The target is the flagellar motor switch protein FliG middle domain-containing protein from Geobacteraceae.

Target sequence: MNYRAIAKKLLQEQPQTIAVLLARLPAQDASEIVKLLPDFVQADLLQRIVHIERLPEEVLAEIDATLDAILRSR

Starting antibody Fv, numbered sequentially along each chain: VH: QVQLVQSGAEVKKPGASVKVSCKASGYDFTDYGDHWVRQAPGQGLEWMGYIRPELGRTKYNEKFKGKATMTSDTSASTAYMELSSLRSDDTAVYYCARHRGNYPGLVYWGQGTTVTVSS VL: DIVMTQSPSTLSASVGDRVTITCKASQSVDDFLAWYQQKPGKAPKLLISDADTLQSGVPSRFSGSGSGTEFTLTISSLQPDDFATYFCQQVKKVPATFGQGTKLEIK

The predicted pose of the binder on its target:
């Protein structure tokens, strides 16, 4: 997995979208991607992740499918 | 049009405090962080710290902890920086600046506020 | 703190010259580096973000390159408007330190 390429693509997204996507990744992958982001972007994202409401499982499945497509298309 | 407008120049005596304001217009104030940058006469740029208005979270350059206090008023779209216990070496131009979204480069700059500390 | 060292501190050049300014970081900042132009009495202006991304409205004669610890700002053919002071800034780690500046003067 090319964490740097993913981090660059994520920085183009809206901050809330980035937070939701990171919250759906395996913890190790999310951690590696977050480490590649600037410090003050990291702090903002962590705060947004903490405030994410629980999502229905079918919404989570759609998010996972979107992430899988992004990770494959690199 | 995006603008950052700072409060006017200040002349202060040693030991006083000063509060500089930075009013934003032309975009959503809560979606961006405010950075403060110092430039002493004839010197380079020095990053002082950052505040995220909607979250109220701050990060300071350690050099300025205890000297600078950053706050914001979202209803007025205004960021503030207060400098306490002023000394002559606090004489500088103080800029507010903002990045756009997640891009960390400082794309928006205020005009600068000159603070002069003299006895 | 990450120390950012620019070279040269002062550069004399003529209109039409190609100039290069170098910025070195004391540790890797990946590509989270910005370049600014500042004219006397004015706020800095962002030229380049992410080491190589030209900002909207900045002339194409400006370019940036580098990653990790070494970065360059290049002006391919100097114009009169380009005589100014240039700063790099790393924006990876707090504090987001600037280089000491490079003054570009008319020869």

All structures and binding effects here are computed, not measured.

## Variant 1

The light chain takes leucine in place of Phe32, glutamate in place of Lys92 and tyrosine in place of Val94. Phe32 rests on target Leu11, Leu36 and Pro38, while the other two form backbone hydrogen bonds with target Asp39. The variant ranks far worse than the starting baseline. No reliable pose emerges, so contacts cannot explain the drop.

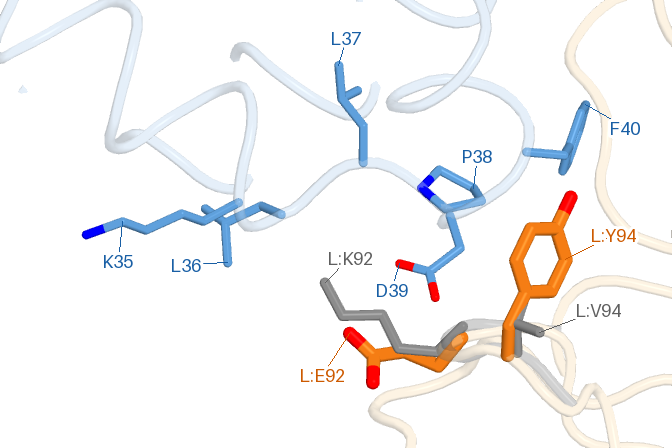
Light Lys92 to glutamate and Val94 to tyrosine beside target Lys35 through Phe40, with old side chains gray, new ones orange and target residues blue. Throughout, dashed lines are the polar contacts of just the one model drawn; some don't hold up in repeat predictions, and the text doesn't count them.

## Variant 2

This variant puts tyrosine in place of heavy His35, lysine in place of heavy Tyr50, arginine in place of heavy Glu54 and glutamate in place of light Asp31. Of these, Tyr50 contacts target Phe40 and Asp31 pairs with target Lys8. It ranks worse, and its pose is too uncertain to show why.

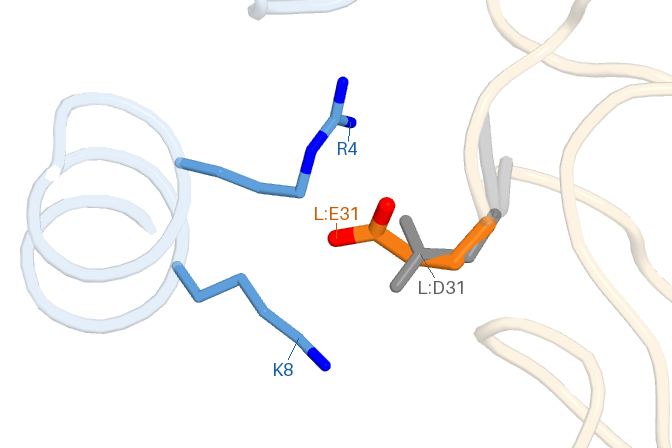
Light Asp31 to glutamate near target Arg4 and Lys8, overlaid on the baseline pose.

## Variant 3

Arginine goes in place of both heavy His35 and His99, aspartate in place of heavy Asn102, and tryptophan in place of light Val94. His99 lies against target Phe40, Asn102 bonds to the target backbone at Leu11 and Glu13, and Val94 meets target Asp39. The result ranks far worse, with no dependable structure from which to assign blame.

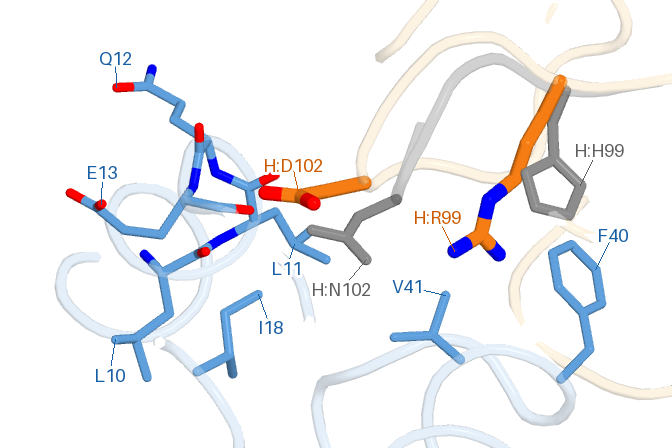
Heavy Asn102 to aspartate and His99 to arginine near target Leu11, Glu13 and Phe40, overlaid on the baseline pose.

## Variant 4

The light chain receives glutamate in place of Asp30, tryptophan in place of Phe32 and leucine in place of Lys92. The old residues touch, respectively, target Arg4, the patch around Pro38, and the backbone at Lys35, Leu36 and Asp39. The ranking is about level. Light Trp32 reaches target Lys8 and bonds to the Leu36 backbone, but light Leu92 keeps only the Asp39 bond, so gains and losses may cancel.

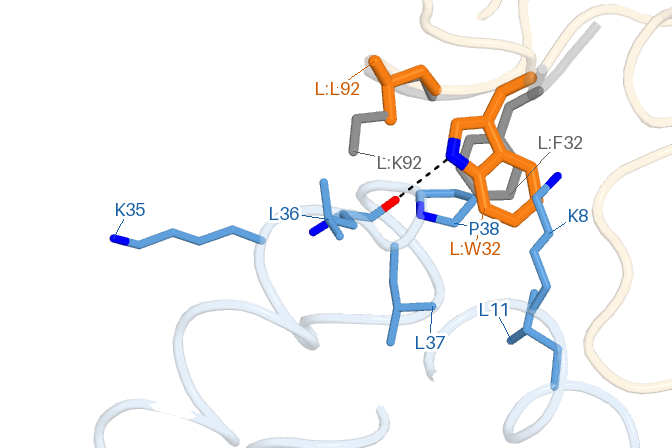
Light Phe32 to tryptophan and Lys92 to leucine, with target Lys8, Leu11 and Lys35 through Pro38.

## Variant 5

The changes are alanine in place of heavy Gly33, histidine in place of heavy Asp34, asparagine in place of heavy Arg52 and threonine in place of light Val94. The first two positions make no stable contact, Arg52 pairs with target Asp44 near Arg48, and Val94 touches target Asp39. This ranks about the same. Heavy Asn52 hydrogen-bonds to target Asp44, perhaps offsetting the lost salt bridge by removing repulsion from Arg48.

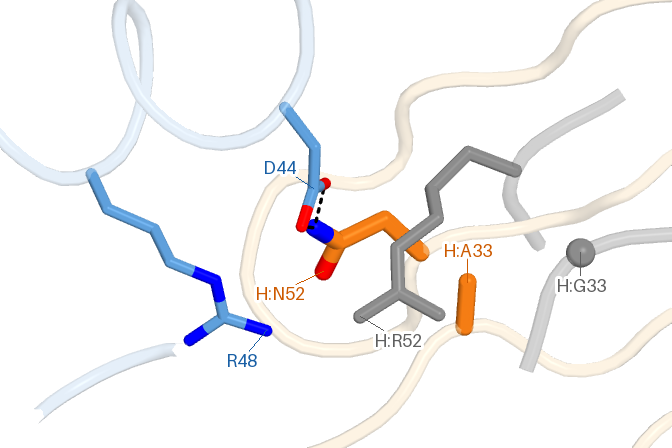
Heavy Arg52 to asparagine and Gly33 to alanine, with target Asp44 and Arg48.

## Variant 6

The heavy chain has tryptophan in place of Tyr50, which contacts target Phe40, and aspartate in place of Glu54, which grazes target Arg48. The ranking hardly moves, and the starting design remains the baseline. Both replacements preserve the chemistry and the partners, which probably explains the tie.

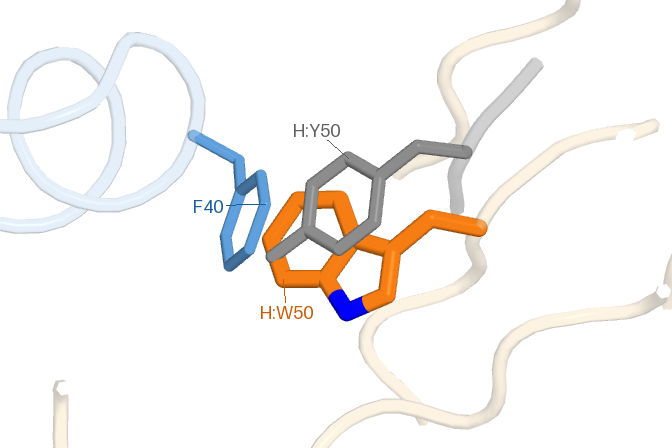
Heavy Tyr50 to tryptophan beside target Phe40.

## Variant 7

The light chain takes tryptophan in place of Phe32, threonine in place of Val94 and leucine in place of Ala96. Phe32 covers the target's Leu11 and Pro38, Val94 meets target Asp39, and Ala96 has no lasting contact. The variant ranks better and becomes the baseline.

Light Trp32 spreads onto target Lys8 and Leu37 and bonds to the Leu36 backbone. Light Thr94 adds a hydrogen bond to target Asp39, and light Leu96 reaches target Phe40. The first two changes have appeared in neutral variants, so the leucine or the combination may be what matters.

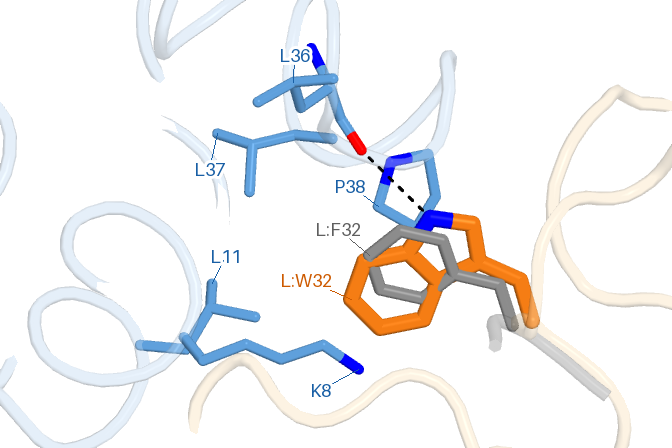
Light Phe32 to tryptophan among target Lys8, Leu11, Leu36, Leu37 and Pro38.

## Variant 8

Here valine stands in place of heavy Tyr50, leucine in place of heavy Asn102, isoleucine in place of heavy Pro104 and glutamate in place of light Asp30. Tyr50 and Pro104 both touch target Phe40, Asn102 sits against target Leu11, Pro15 and Ile18, and Asp30 grazes target Arg4. The combination ranks worse. Heavy Leu102 extends to target Val41 and Leu45, but heavy Val50 and Ile104 both let go of target Phe40, a plausible cost.

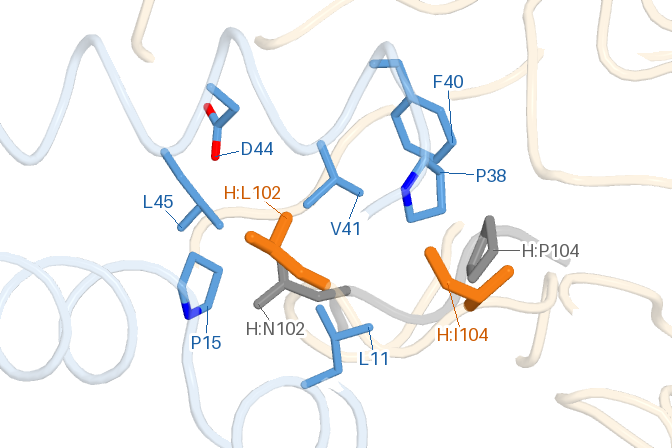
Heavy Asn102 to leucine and Pro104 to isoleucine, with target Leu11, Pro38, Phe40, Val41 and Leu45.

## Variant 9

Valine goes in place of heavy Asn102 and isoleucine in place of light Trp32, two residues that share target Leu11. This pair ranks worse. Heavy Val102 adds target Val41, but light Ile32 loses target Lys8, Leu11 and the bond to Leu36. A compact aliphatic side chain probably cannot replace the broad indole ring, though neither change is tested alone.

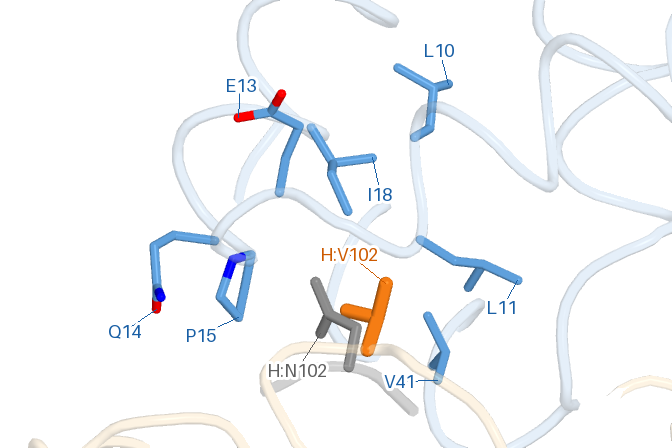
Heavy Asn102 to valine near target Leu11, Pro15, Ile18 and Val41.

## Variant 10

The heavy chain receives histidine in place of Arg52, aspartate in place of Glu54 and serine in place of Leu55. Together the old residues cover target Asp44, Gln47 and Arg48. The variant ranks level with the baseline and is not kept. Heavy His52 bonds to target Asp44 and heavy Asp54 still pairs with target Arg48, while heavy Ser55 only brushes target Gln47. This polar edge seems tolerant.

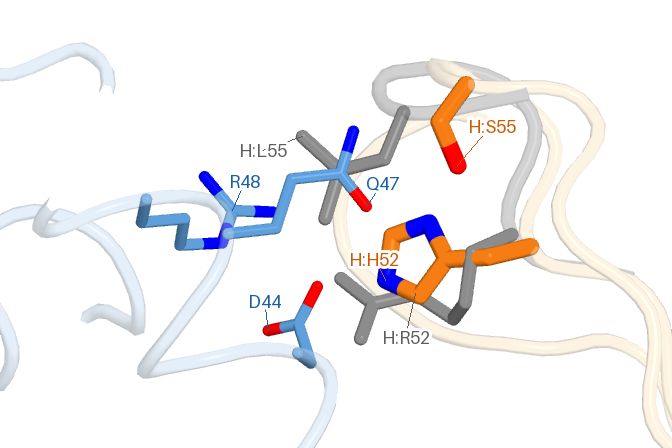
Heavy Arg52 to histidine and Leu55 to serine, with target Asp44, Gln47 and Arg48.

## Variant 11

This variant has threonine in place of heavy Asn102, which touches target Leu11, Pro15 and Ile18, and leucine in place of light Lys92, which now holds only a backbone bond to target Asp39. It ranks better, and both changes carry forward.

Heavy Thr102 lies against target Leu11 and Ile18, light Leu92 keeps the backbone bond, and heavy His35 gains target Phe40. Threonine's small, partly nonpolar side chain may suit the site, but the contacts give no clear explanation.

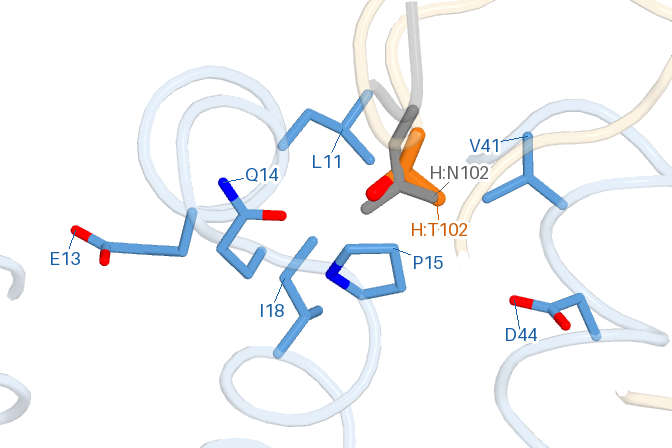
Heavy Asn102 to threonine near target Leu11, Glu13, Pro15 and Ile18.

## Variant 12

Tryptophan in place of heavy Pro104 comes with glutamine in place of light Leu96. Both old residues touch target Phe40, and the proline also touches target Pro38. The design ranks worse. Heavy Trp104 contacts target Leu11 instead, and light Gln96 scarcely reaches target Phe40, so poorer burial of that ring is the likely cause.

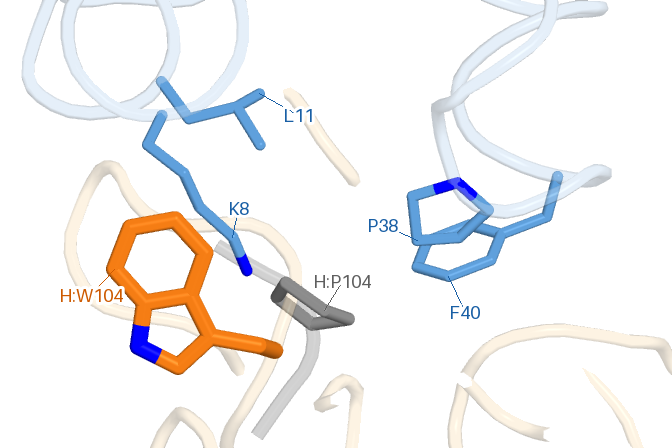
Heavy Pro104 to tryptophan, with target Lys8, Leu11, Pro38 and Phe40.

## Variant 13

The changes are asparagine in place of heavy Arg52, leucine in place of heavy Thr102, phenylalanine in place of light Trp32 and lysine in place of light Leu92. The outgoing residues' target partners include Asp44, Leu11, Lys8 and Asp39, respectively. The set ranks worse. Heavy Leu102 reaches target Val41 and Leu45 but leaves Leu11, and light Phe32 gives up target Lys8, Leu37 and the Leu36 bond. Undoing parts of two accepted variants probably contributes.

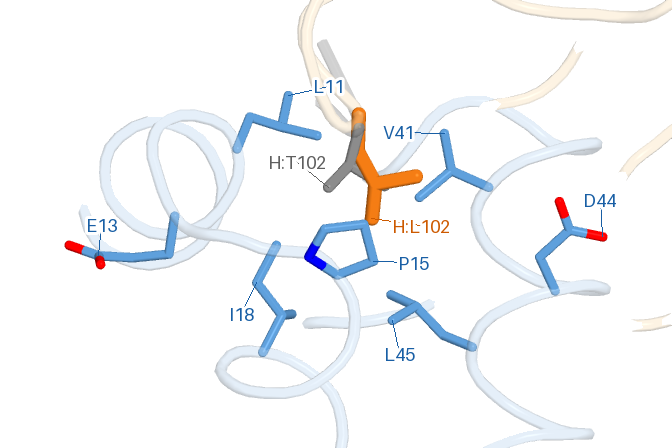
Heavy Thr102 to leucine among target Leu11, Pro15, Ile18, Val41 and Leu45.

## Variant 14

Phenylalanine goes in place of heavy Tyr50, which rests on target Phe40, and alanine in place of light Val91, which skims target Pro38 and Phe40. The variant ranks worse. Both positions keep their contacts, although light Asp30 loses packing against target Arg4. The contacts leave this result largely unexplained.

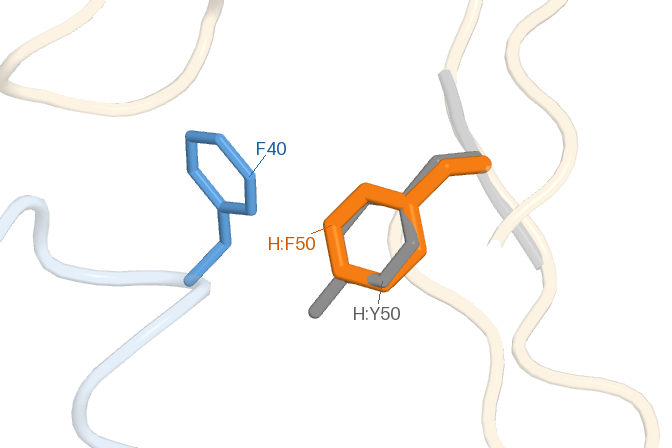
Heavy Tyr50 to phenylalanine beside target Phe40.

## Variant 15

This variant puts glutamine in place of heavy Thr30, methionine in place of heavy Pro104, glutamine in place of light Trp32 and serine in place of light Leu96. Thr30 grazes target Arg48, while the others cover the target's Leu11, Pro38 and Phe40. It ranks far worse. Heavy Met104 adds target Val41, but light Gln32 retains only target Pro38 and light Ser96 loses contact. Smaller polar residues probably leave this nonpolar surface poorly covered.

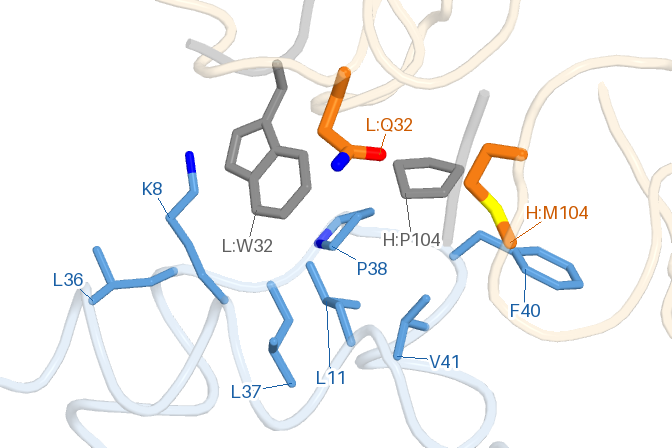
Light Trp32 to glutamine and heavy Pro104 to methionine, with target Lys8, Leu11, Pro38, Phe40 and Val41.

## Variant 16

The heavy chain takes leucine in place of Gly33, which has no stable contact, and asparagine in place of Arg52, which pairs with target Asp44 close to the like-charged Arg48. The pair ranks better and forms the new baseline.

Heavy Leu33 presses against target Phe40 and Asp44, heavy Asn52 hydrogen-bonds to that aspartate, and heavy Thr102 gains backbone bonds to target Leu11 and Glu13. Variants 5 and 13 carry the same asparagine without improving, which suggests that the leucine matters, perhaps using room the arginine vacates.

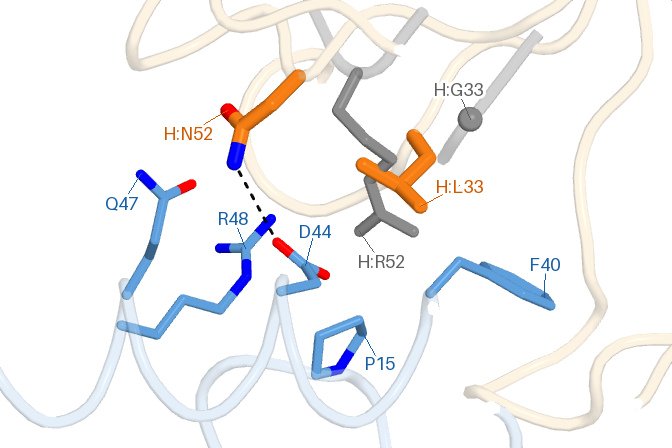
Heavy Arg52 to asparagine and Gly33 to leucine, with target Phe40, Asp44 and Arg48.

## Variant 17

The changes are phenylalanine in place of heavy Leu55, serine in place of heavy Arg57, glutamate in place of light Asp30 and glutamate in place of light Gln55. Both heavy residues lie against target Gln47, Asp30 brushes target Arg4, and Gln55 makes no regular contact. The variant ranks better, and all four changes are kept.

Heavy Phe55 spans target Gln47, Arg48 and His51, heavy Ser57 hydrogen-bonds to target Gln47, and light Glu30 forms a salt bridge with target Arg4. Light Glu55 stays out of contact, and light Trp32 loses its bond to target Leu36. The broader ring and longer acid may both help, but their effects cannot be separated.

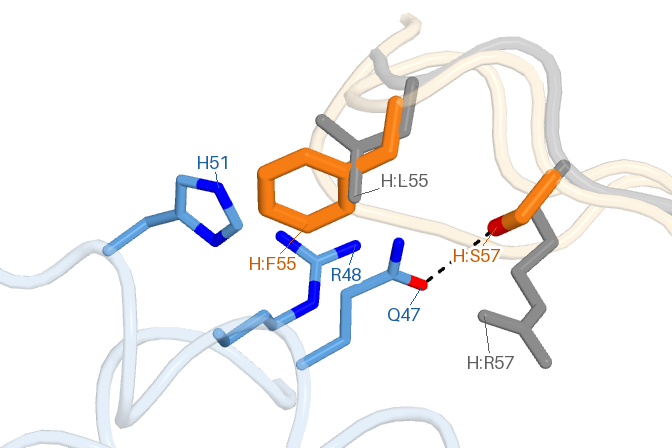
Heavy Leu55 to phenylalanine and Arg57 to serine, with target Gln47, Arg48 and His51.

## What the predictions favor

Variant 17 is the best design overall, ranking far better than the start, with a confidently predicted interface.

Final sequence: VH: QVQLVQSGAEVKKPGASVKVSCKASGYDFTDYLDHWVRQAPGQGLEWMGYINPEFGSTKYNEKFKGKATMTSDTSASTAYMELSSLRSDDTAVYYCARHRGTYPGLVYWGQGTTVTVSS VL: DIVMTQSPSTLSASVGDRVTITCKASQSVEDWLAWYQQKPGKAPKLLISDADTLESGVPSRFSGSGSGTEFTLTISSLQPDDFATYFCQQVLKTPLTFGQGTKLEIK

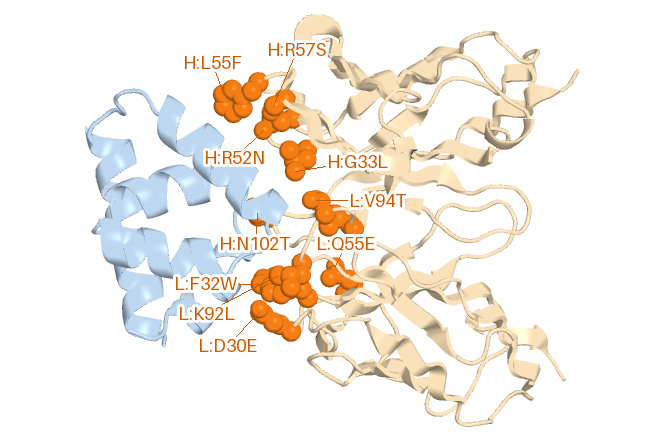
The final complex, with the target pale blue, the binder pale orange and side chains that differ from the start as orange spheres.

The predictions favor enclosing target Phe40 with rings and nonpolar side chains: heavy Leu33, His35, Tyr50, His99 and Pro104, plus light Leu96. Next to these, they favor tryptophan at light 32, stretching from target Lys8 and Leu11 to Pro38, and a compact threonine at heavy 102, whose backbone bonds to target Leu11 and Glu13.

Around that core, the preferred contacts are mostly polar. Light Leu92 and Thr94 hold target Asp39 through backbone bonds and the threonine hydroxyl, while acids at light 30, 31 and 50 meet target Arg4 and Lys8. Small neutral residues at heavy 52 and 57 bond to target Asp44 and Gln47, with an aromatic ring at heavy 55 lying along the same helix.

The predictions disfavor variants that uncover target Phe40, shrink light 32, make light 96 polar or replace heavy Pro104. Extra contacts at one position are no guarantee: variants with leucine or valine at heavy 102 reach more of the target there, yet rank worse alongside losses elsewhere.